Nanobody mutations against the RNA-binding domain of ribonuclease 3

The target is the double-stranded RNA-binding (DRBM) domain of ribonuclease 3 from Rhodobacter capsulatus.

Target sequence: DPKTALQEWAQARGLPPPRYETLGRDGPDHAPQFRIAVVLASGETEEAQAGSKRNAEQAAAKALLERLER

The binder is a 124-residue nanobody (VHH), starting as: QVQLVESGGGLVQAGGSLKVSCAASGRPVSSLIMAWFRQAPGKEREFVSGILPGGITLYADSVKGRFTISRDNTKNTVSLQMDSLKPEDTAVYYCAAGERIPRGGRVQDKLDYWGQGTQVTVSS

The site lies mainly on the target's strands, taking in Arg19 to Leu23, Ala37, Val39, Leu40 and Gly43 to Glu47, along with loop residues Ala41 and Ser42 and helical residues Leu64 and Arg67. In the starting design, the binder's CDR2 loop meets target Arg19, Glu21 and Val39, while its CDR3 loop runs along target Ser42 to Glu47 and reaches Ala37 and Arg67. Numbering is sequential along each chain and follows no antibody scheme.

All structures and outcomes here are computed predictions, and none is a measurement. Every mutation is in the binder, and each mutant is made from and compared with the running best, initially the starting design.

1. Problem: How does T57D affect this binder compared with the running best? Solution: It probably outperforms it. Binder Thr57, in CDR2, makes a backbone hydrogen bond to target Arg19. Aspartate keeps that bond and adds a salt bridge to the same arginine, and this pairing of opposite charges plausibly explains the gain. T57D is carried forward.

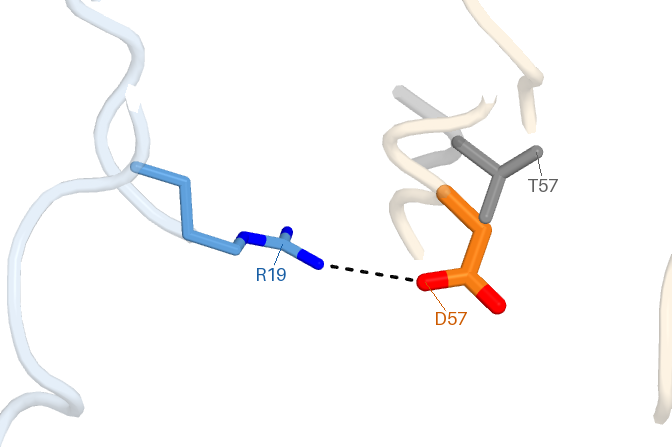
T57D beside target Arg19, with the old side chain in gray, the new one in orange and the target in blue. The close-ups each come from a single predicted structure, whose polar contacts are dashed; some don't hold up in repeat predictions, and the text doesn't count them.

2. Problem: Should I expect R106S to leave binding intact, or change it? Solution: Expect a large change for the worse. Binder Arg106, in CDR3, rests against target Gly43 and Glu44, and with serine the binder has no reliable placement. Serine lacks both the reach of arginine and a positive charge to complement the glutamate, and either loss could matter. The mutation is dropped.

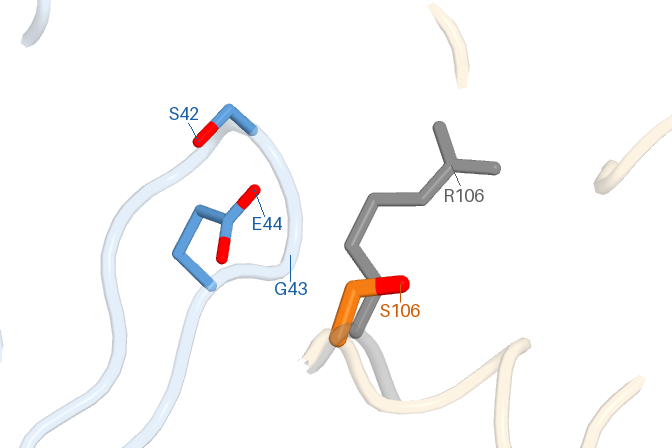
R106S with target Ser42, Gly43 and Glu44.

3. Problem: Should I expect L52F/I101F/P102R to boost binding? Solution: No, expect a steep decline. Binder Leu52 lies against target Glu21 and Val39, binder Ile101 against target Leu23, Ala37 and Thr45, and binder Pro102 against that same threonine. The mutant's pose is uncertain. Larger side chains may crowd this surface, but none can be blamed individually, and none is kept.

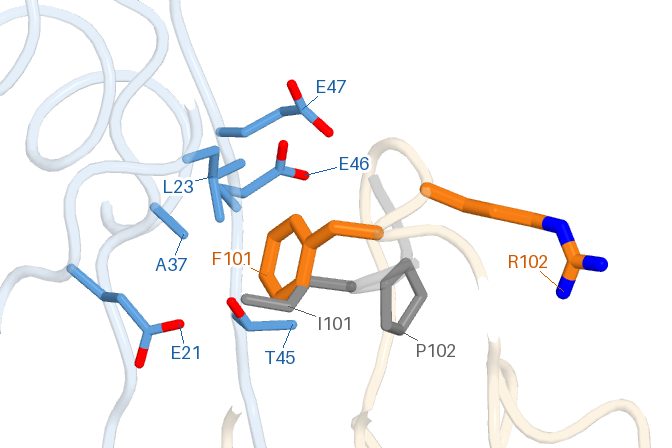
I101F and P102R with target Glu21, Leu23, Ala37 and Thr45 to Glu47.

4. Problem: If we make R103H, do we lose affinity? Solution: No, predicted affinity stays about the same. Binder Arg103, in CDR3, only grazes target Thr45, Glu46 and Glu47, and histidine just brushes Glu46. Elsewhere, binder Ile56 gains a backbone hydrogen bond to target Glu21. The arginine seems to contribute little in this design, and the running best is unchanged.

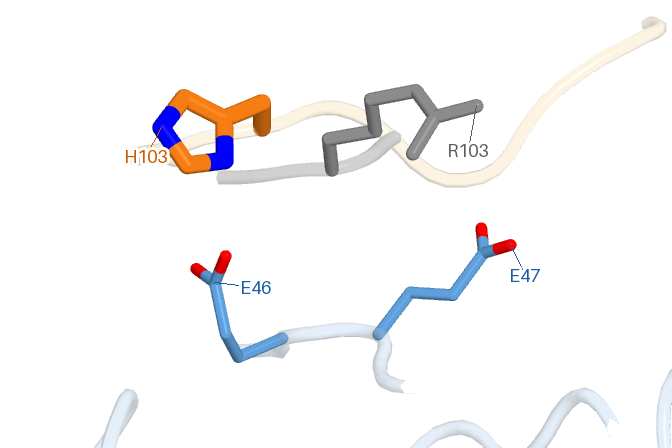
R103H with target Glu46 and Glu47.

5. Problem: Would the binder bind better or worse after L58E? Solution: Much worse, according to the prediction. Binder Leu58, in CDR2, sits against target Ala41, and the mutant finds no convincing pose. A carboxylate is costly to strip of water, and an alanine offers it no compensation, which may explain the loss. Leucine stays.

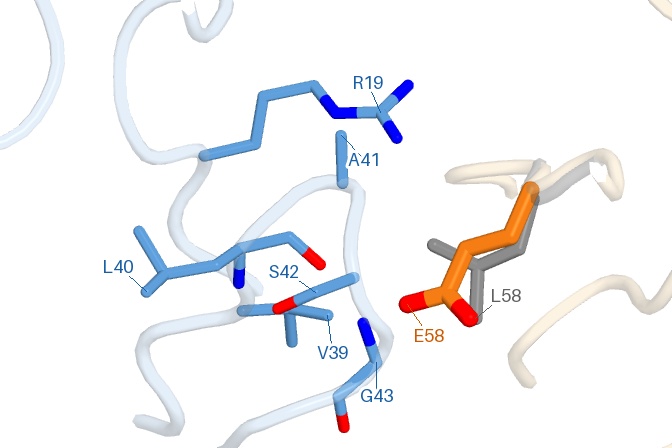
L58E laid onto the earlier design's pose, with target Arg19 and Val39 to Gly43.

6. Problem: Does P53Y/I56V/V107L leave binding intact? Solution: No, it severely impairs predicted binding. Binder Pro53 skims target Glu21, while binder Ile56 covers target Arg19, Glu21 and Val39. Binder Val107 pairs its backbone with that of target Gly43 and leans on target Thr45. The mutant cannot be placed with confidence, so its contacts cannot show which change of shape is responsible. It is discarded.

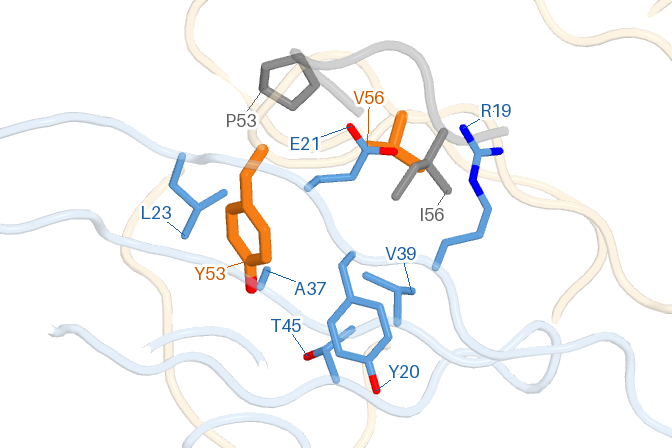
I56V and P53Y with target residues including Arg19, Glu21, Leu23 and Val39.

7. Problem: How does P53A/P102G/V107Y compare with the running best? Solution: It probably underperforms by a wide margin. Binder Pro53 has only a glancing contact with target Glu21, but binder Pro102 and Val107 both press on target Thr45, and the valine's backbone bonds to target Gly43. No dependable pose emerges afterward. Removing prolines may loosen the loops, or tyrosine may be too large. The running best stands.

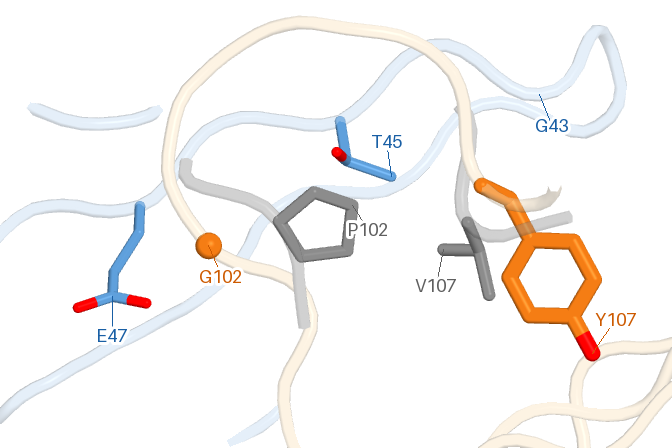
V107Y and P102G with target Gly43, Thr45 and Glu47.

8. Problem: Should I expect I56A to leave binding intact, or change it? Solution: Expect it to become far weaker. Binder Ile56 spans target Arg19, Glu21 and Val39. Alanine packs against Arg19 alone, although its backbone bonds to Glu21, and neighbouring binder Asp57 loses its backbone hydrogen bond to target Arg19. The larger hydrophobic side chain probably helps seat CDR2 across the strands. Isoleucine is retained.

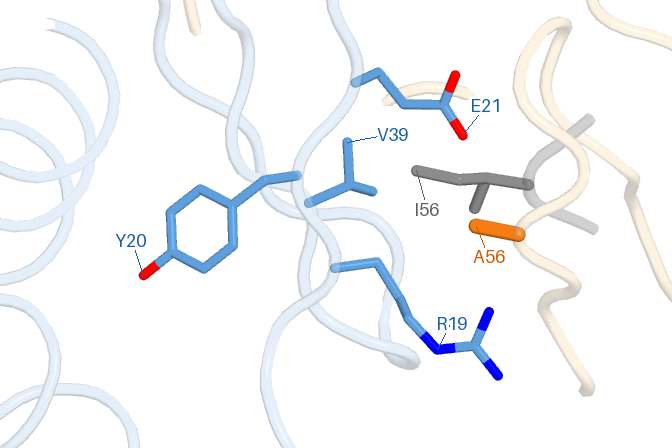
I56A with target Arg19, Tyr20, Glu21 and Val39.

9. Problem: Should I expect R106Y to boost binding? Solution: No, expect a sharp decline. Tyrosine keeps the arginine's packing against target Gly43 and Glu44, extends it to Ser42 and hydrogen-bonds to Glu44. Meanwhile, binder Leu52 loses contact with target Val39, so local gains come with a loss elsewhere. Since serine also fares badly here, a positive charge near target Glu44 may be what counts. Arginine stays.

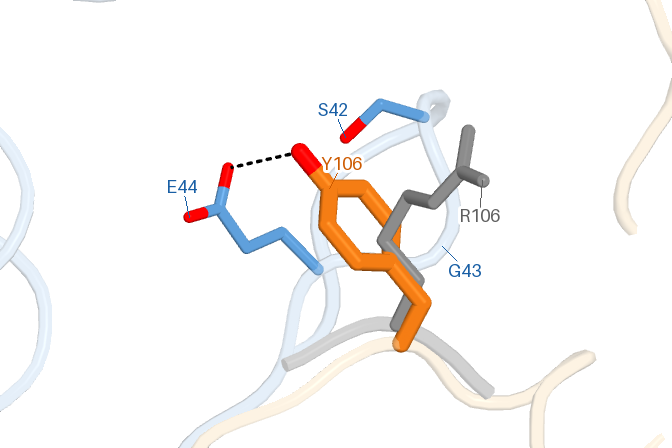
R106Y with target Ser42, Gly43 and Glu44.

10. Problem: If we make G55L, do we lose affinity? Solution: Yes, predicted affinity falls a long way. Binder Gly55, in CDR2, lightly touches target Glu21. Leucine finds no lasting contact, and binder Leu52 stops packing against that glutamate. Glycine allows backbone angles that other residues resist, so leucine may distort the loop. The mutation is not kept.

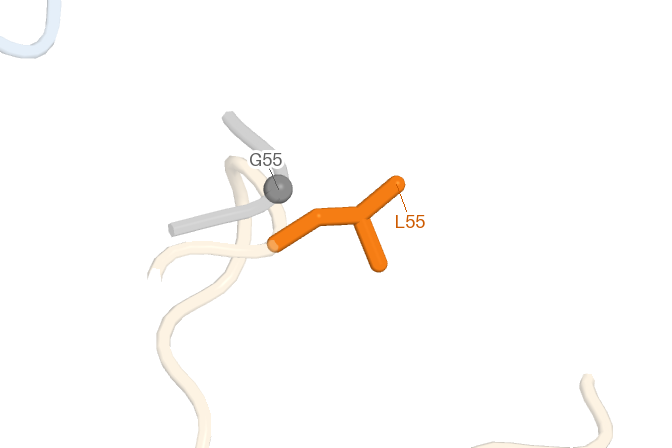
G55L, with no target residue near enough to be drawn.

11. Problem: Would the binder bind better or worse after G54N? Solution: Far worse, as modelled. Binder Gly54 makes a backbone hydrogen bond to target Glu21, and with asparagine the binder's position is unresolved. Although asparagine can form hydrogen bonds of its own, this part of CDR2 may need the small size or flexibility of glycine, which is retained.

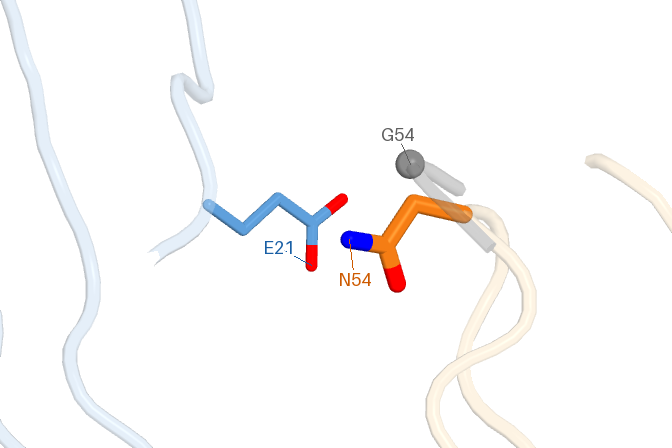
G54N with target Glu21.

12. Problem: Does G55R/G105Y/R106S leave binding intact? Solution: No, computed binding is badly impaired. Beforehand, binder Gly55 grazes target Glu21, binder Gly105 pairs backbones with target Thr45, and binder Arg106 lies along target Gly43 and Glu44. Afterward there is no trustworthy pose. R106S is very harmful alone and could account for the result, so little is learned about the other mutations. All are dropped.

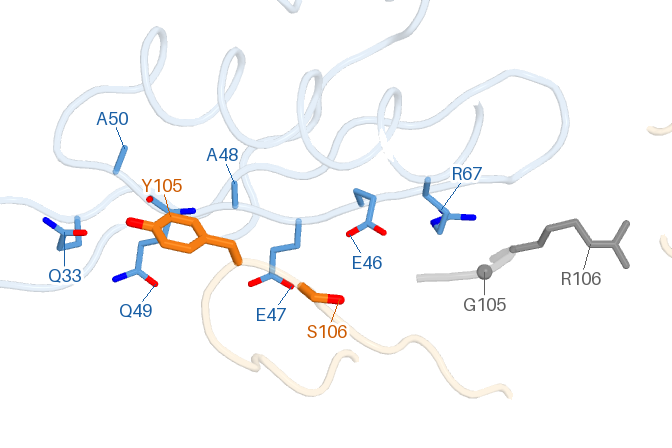
G105Y and R106S laid onto the earlier design's pose, with target Gln33, Glu46 to Ala50 and Arg67.

13. Problem: How does D57T/G98S/G105Q affect this binder compared with the running best? Solution: It probably outperforms it. Restoring binder Thr57 gives up the salt bridge to target Arg19 but keeps the backbone hydrogen bond. Binder position 98, in CDR3, has no stable target contact as glycine or serine. Binder Gln105 retains the backbone pairing with target Thr45 and adds further backbone hydrogen bonding to it. Elsewhere, binder Pro53 settles against target Leu23 and the backbones of binder Gly55 and Ile56 bond to target Glu21, while binder Pro102 stops packing against target Thr45. Replacing glycines may steady CDR3 and improve the seating of both loops, but no single mutation can be credited. This mutant becomes the running best.

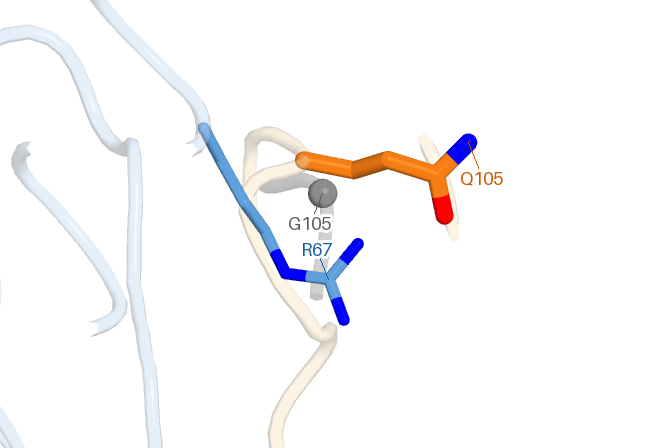
G105Q with target Arg67.

14. Problem: Should I expect I101F to leave binding intact, or change it? Solution: Expect a marked change for the worse. Binder Ile101 contacts target Leu23, Ala37, Thr45, Glu46 and Glu47, and phenylalanine loses the glutamates. Binder Pro102 regains its packing against target Thr45, but binder Pro53 leaves target Leu23, binder Ile56 leaves target Tyr20, and binder Gly55 loses its bond to target Glu21. The bulky ring in CDR3 seems to unseat CDR2. Isoleucine stays.

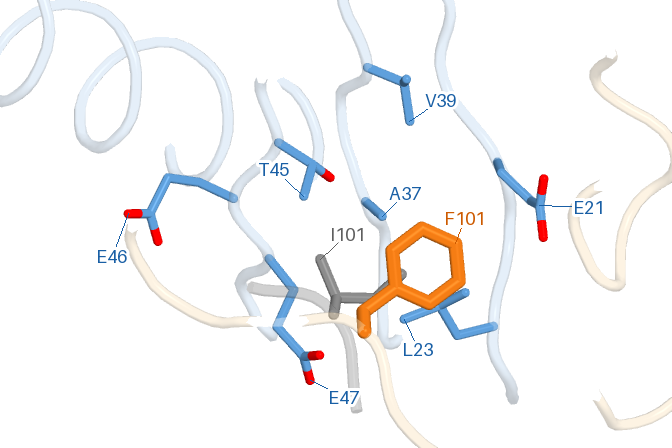
I101F with target Glu21, Leu23, Ala37, Val39 and Thr45 to Glu47.

15. Problem: Should I expect L52F/I101V/V107L to boost binding? Solution: No, expect a large decline. Binder Phe52 keeps leucine's contacts with target Glu21 and Val39. The shorter binder Val101 loses target Leu23 and Ala37 while gaining a backbone bond to Glu47. Binder Leu107 trades backbone pairing with target Gly43 and packing against Thr45 for a backbone bond to that threonine. Binder Arg100 gains a salt bridge to target Glu47 but approaches the like charge of target Arg35. Binder Gly55 and Ile56 lose their bonds to target Glu21, and the isoleucine also leaves target Tyr20. Poorer hydrophobic fit and backbone pairing may share the blame, and the mutant is discarded.

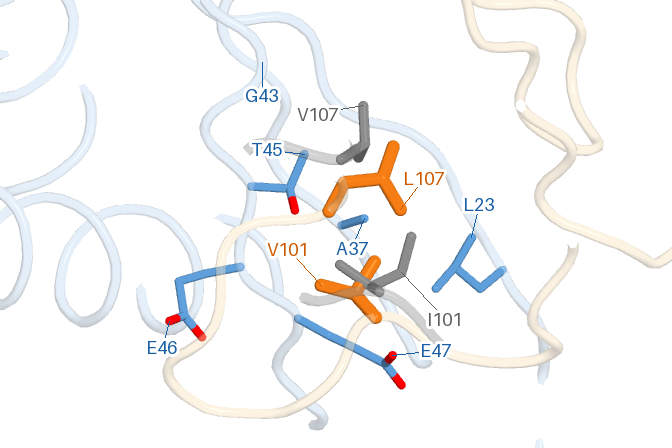
I101V and V107L with target Leu23, Ala37, Gly43 and Thr45 to Glu47.

16. Problem: If we make L58F/I101A/P102V, do we lose affinity? Solution: Yes, modelled affinity falls steeply, and the binder adopts a different pose. Binder Phe58 adds target Pro16, Arg19 and Leu40 to leucine's contacts with Val39 and Ala41. Binder Ala101 leaves the patch around target Leu23 and Ala37 for Gly43 and Glu44. Binder Val102 lacks proline's backbone bond to target Thr45 and merely brushes Ser42 and Glu44. Losing the isoleucine anchor may let the binder slide, though that mutation is not isolated. The running best stands.

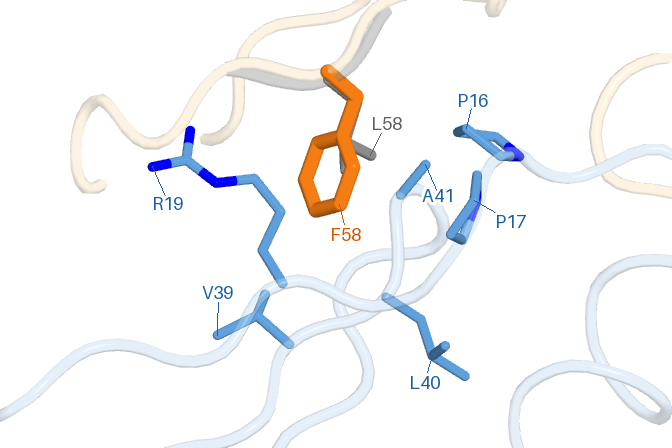
L58F, with the old binder laid onto the new pose, beside target Pro16, Pro17, Arg19 and Val39 to Ala41.

17. Problem: Would the binder bind better or worse after P53V/I101L/V107K? Solution: Much worse, the prediction suggests. Binder Pro53 and Ile101 both meet target Leu23, while binder Val107 sits against target Thr45 and bonds to Gly43. The mutant has no well-defined placement. Altered shapes around the target leucine, or a long charged lysine in place of compact valine, could each spoil the fit. None is carried forward.

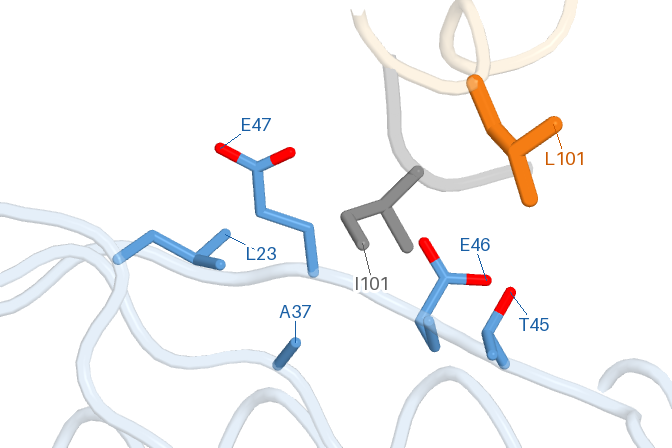
I101L laid onto the earlier design's pose, with target Leu23, Ala37 and Thr45 to Glu47.

18. Problem: Does R103M leave binding intact? Solution: No, it is predicted to impair binding greatly. Binder Arg103 now forms a salt bridge with target Glu46, despite the nearby positive charge of target Arg67. Neutral methionine cannot form that bridge, and the pose becomes uncertain. Histidine is tolerated in mutant 4, whose parent lacks the bridge, so the arginine's value may depend on how the loop sits. It is retained.

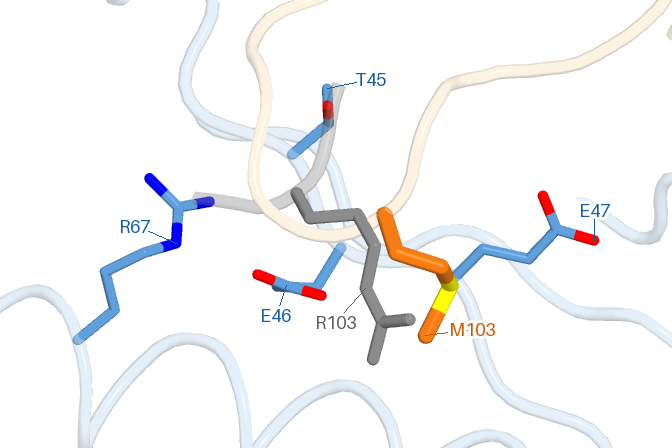
R103M with target Thr45, Glu46, Glu47 and Arg67.

19. Problem: How does P53M/G54Y/V107H compare with the running best? Solution: It probably falls far short. The mutations replace binder Pro53, which rests on target Leu23, and binder Gly54 and Val107, whose backbones bond to target Glu21 and Gly43 respectively. No reliable pose remains. As in mutant 11, losing the glycine may be enough, although the other bulky replacements could contribute. The running best is unchanged.

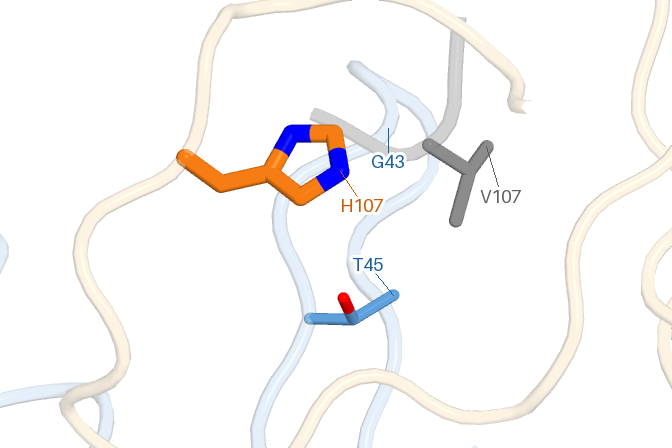
V107H laid onto the earlier design's pose, with target Gly43 and Thr45.

The best design overall is mutant 13. Because D57T reverses T57D, it differs from the start only by G98S/G105Q. It is predicted to be far better than the starting design, and its interface is modelled with confidence.

Final sequence: QVQLVESGGGLVQAGGSLKVSCAASGRPVSSLIMAWFRQAPGKEREFVSGILPGGITLYADSVKGRFTISRDNTKNTVSLQMDSLKPEDTAVYYCAASERIPRGQRVQDKLDYWGQGTQVTVSS

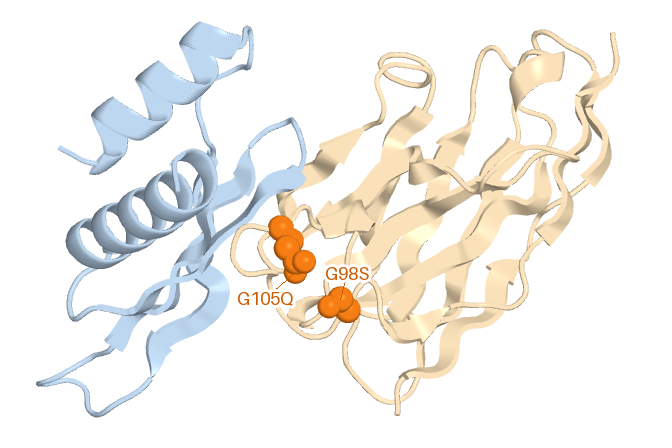
The whole final complex, with the target in pale blue, the binder in pale orange and the side chains that differ from the start as orange spheres.

The predictions favor a binder that hydrogen-bonds to the target's strands through its backbone and supports those bonds with closely fitting side chains. In CDR2, they favor aliphatic Leu52, Ile56 and Leu58 around target Val39, Pro53 against target Leu23, and glycines at binder positions 54 and 55 beside target Glu21. Binder position 57 bonds to target Arg19 as threonine or aspartate. Aspartate helps in the starting design, but the best design does without its salt bridge.

In CDR3, they favor Ile101 on the patch around target Leu23 and Ala37, and positively charged Arg103 and Arg106 near target Glu46 and Glu44 respectively. The backbones of binder Pro102, Gly104 and Gln105 bond to target Thr45, compact binder Val107 pairs with target Gly43, and binder Gln108 bonds to the backbone of target Ser42. Binder Ser98 and Gln105 are favored together, with their separate contributions unknown.

The predictions argue against replacing binder Gly54 or Gly55, trimming Ile56 to alanine, putting a negative charge at 58 or an aromatic ring at 101, and removing Arg106 or a salt-bridged Arg103. They favor new contacts chiefly when both loops stay seated on the target.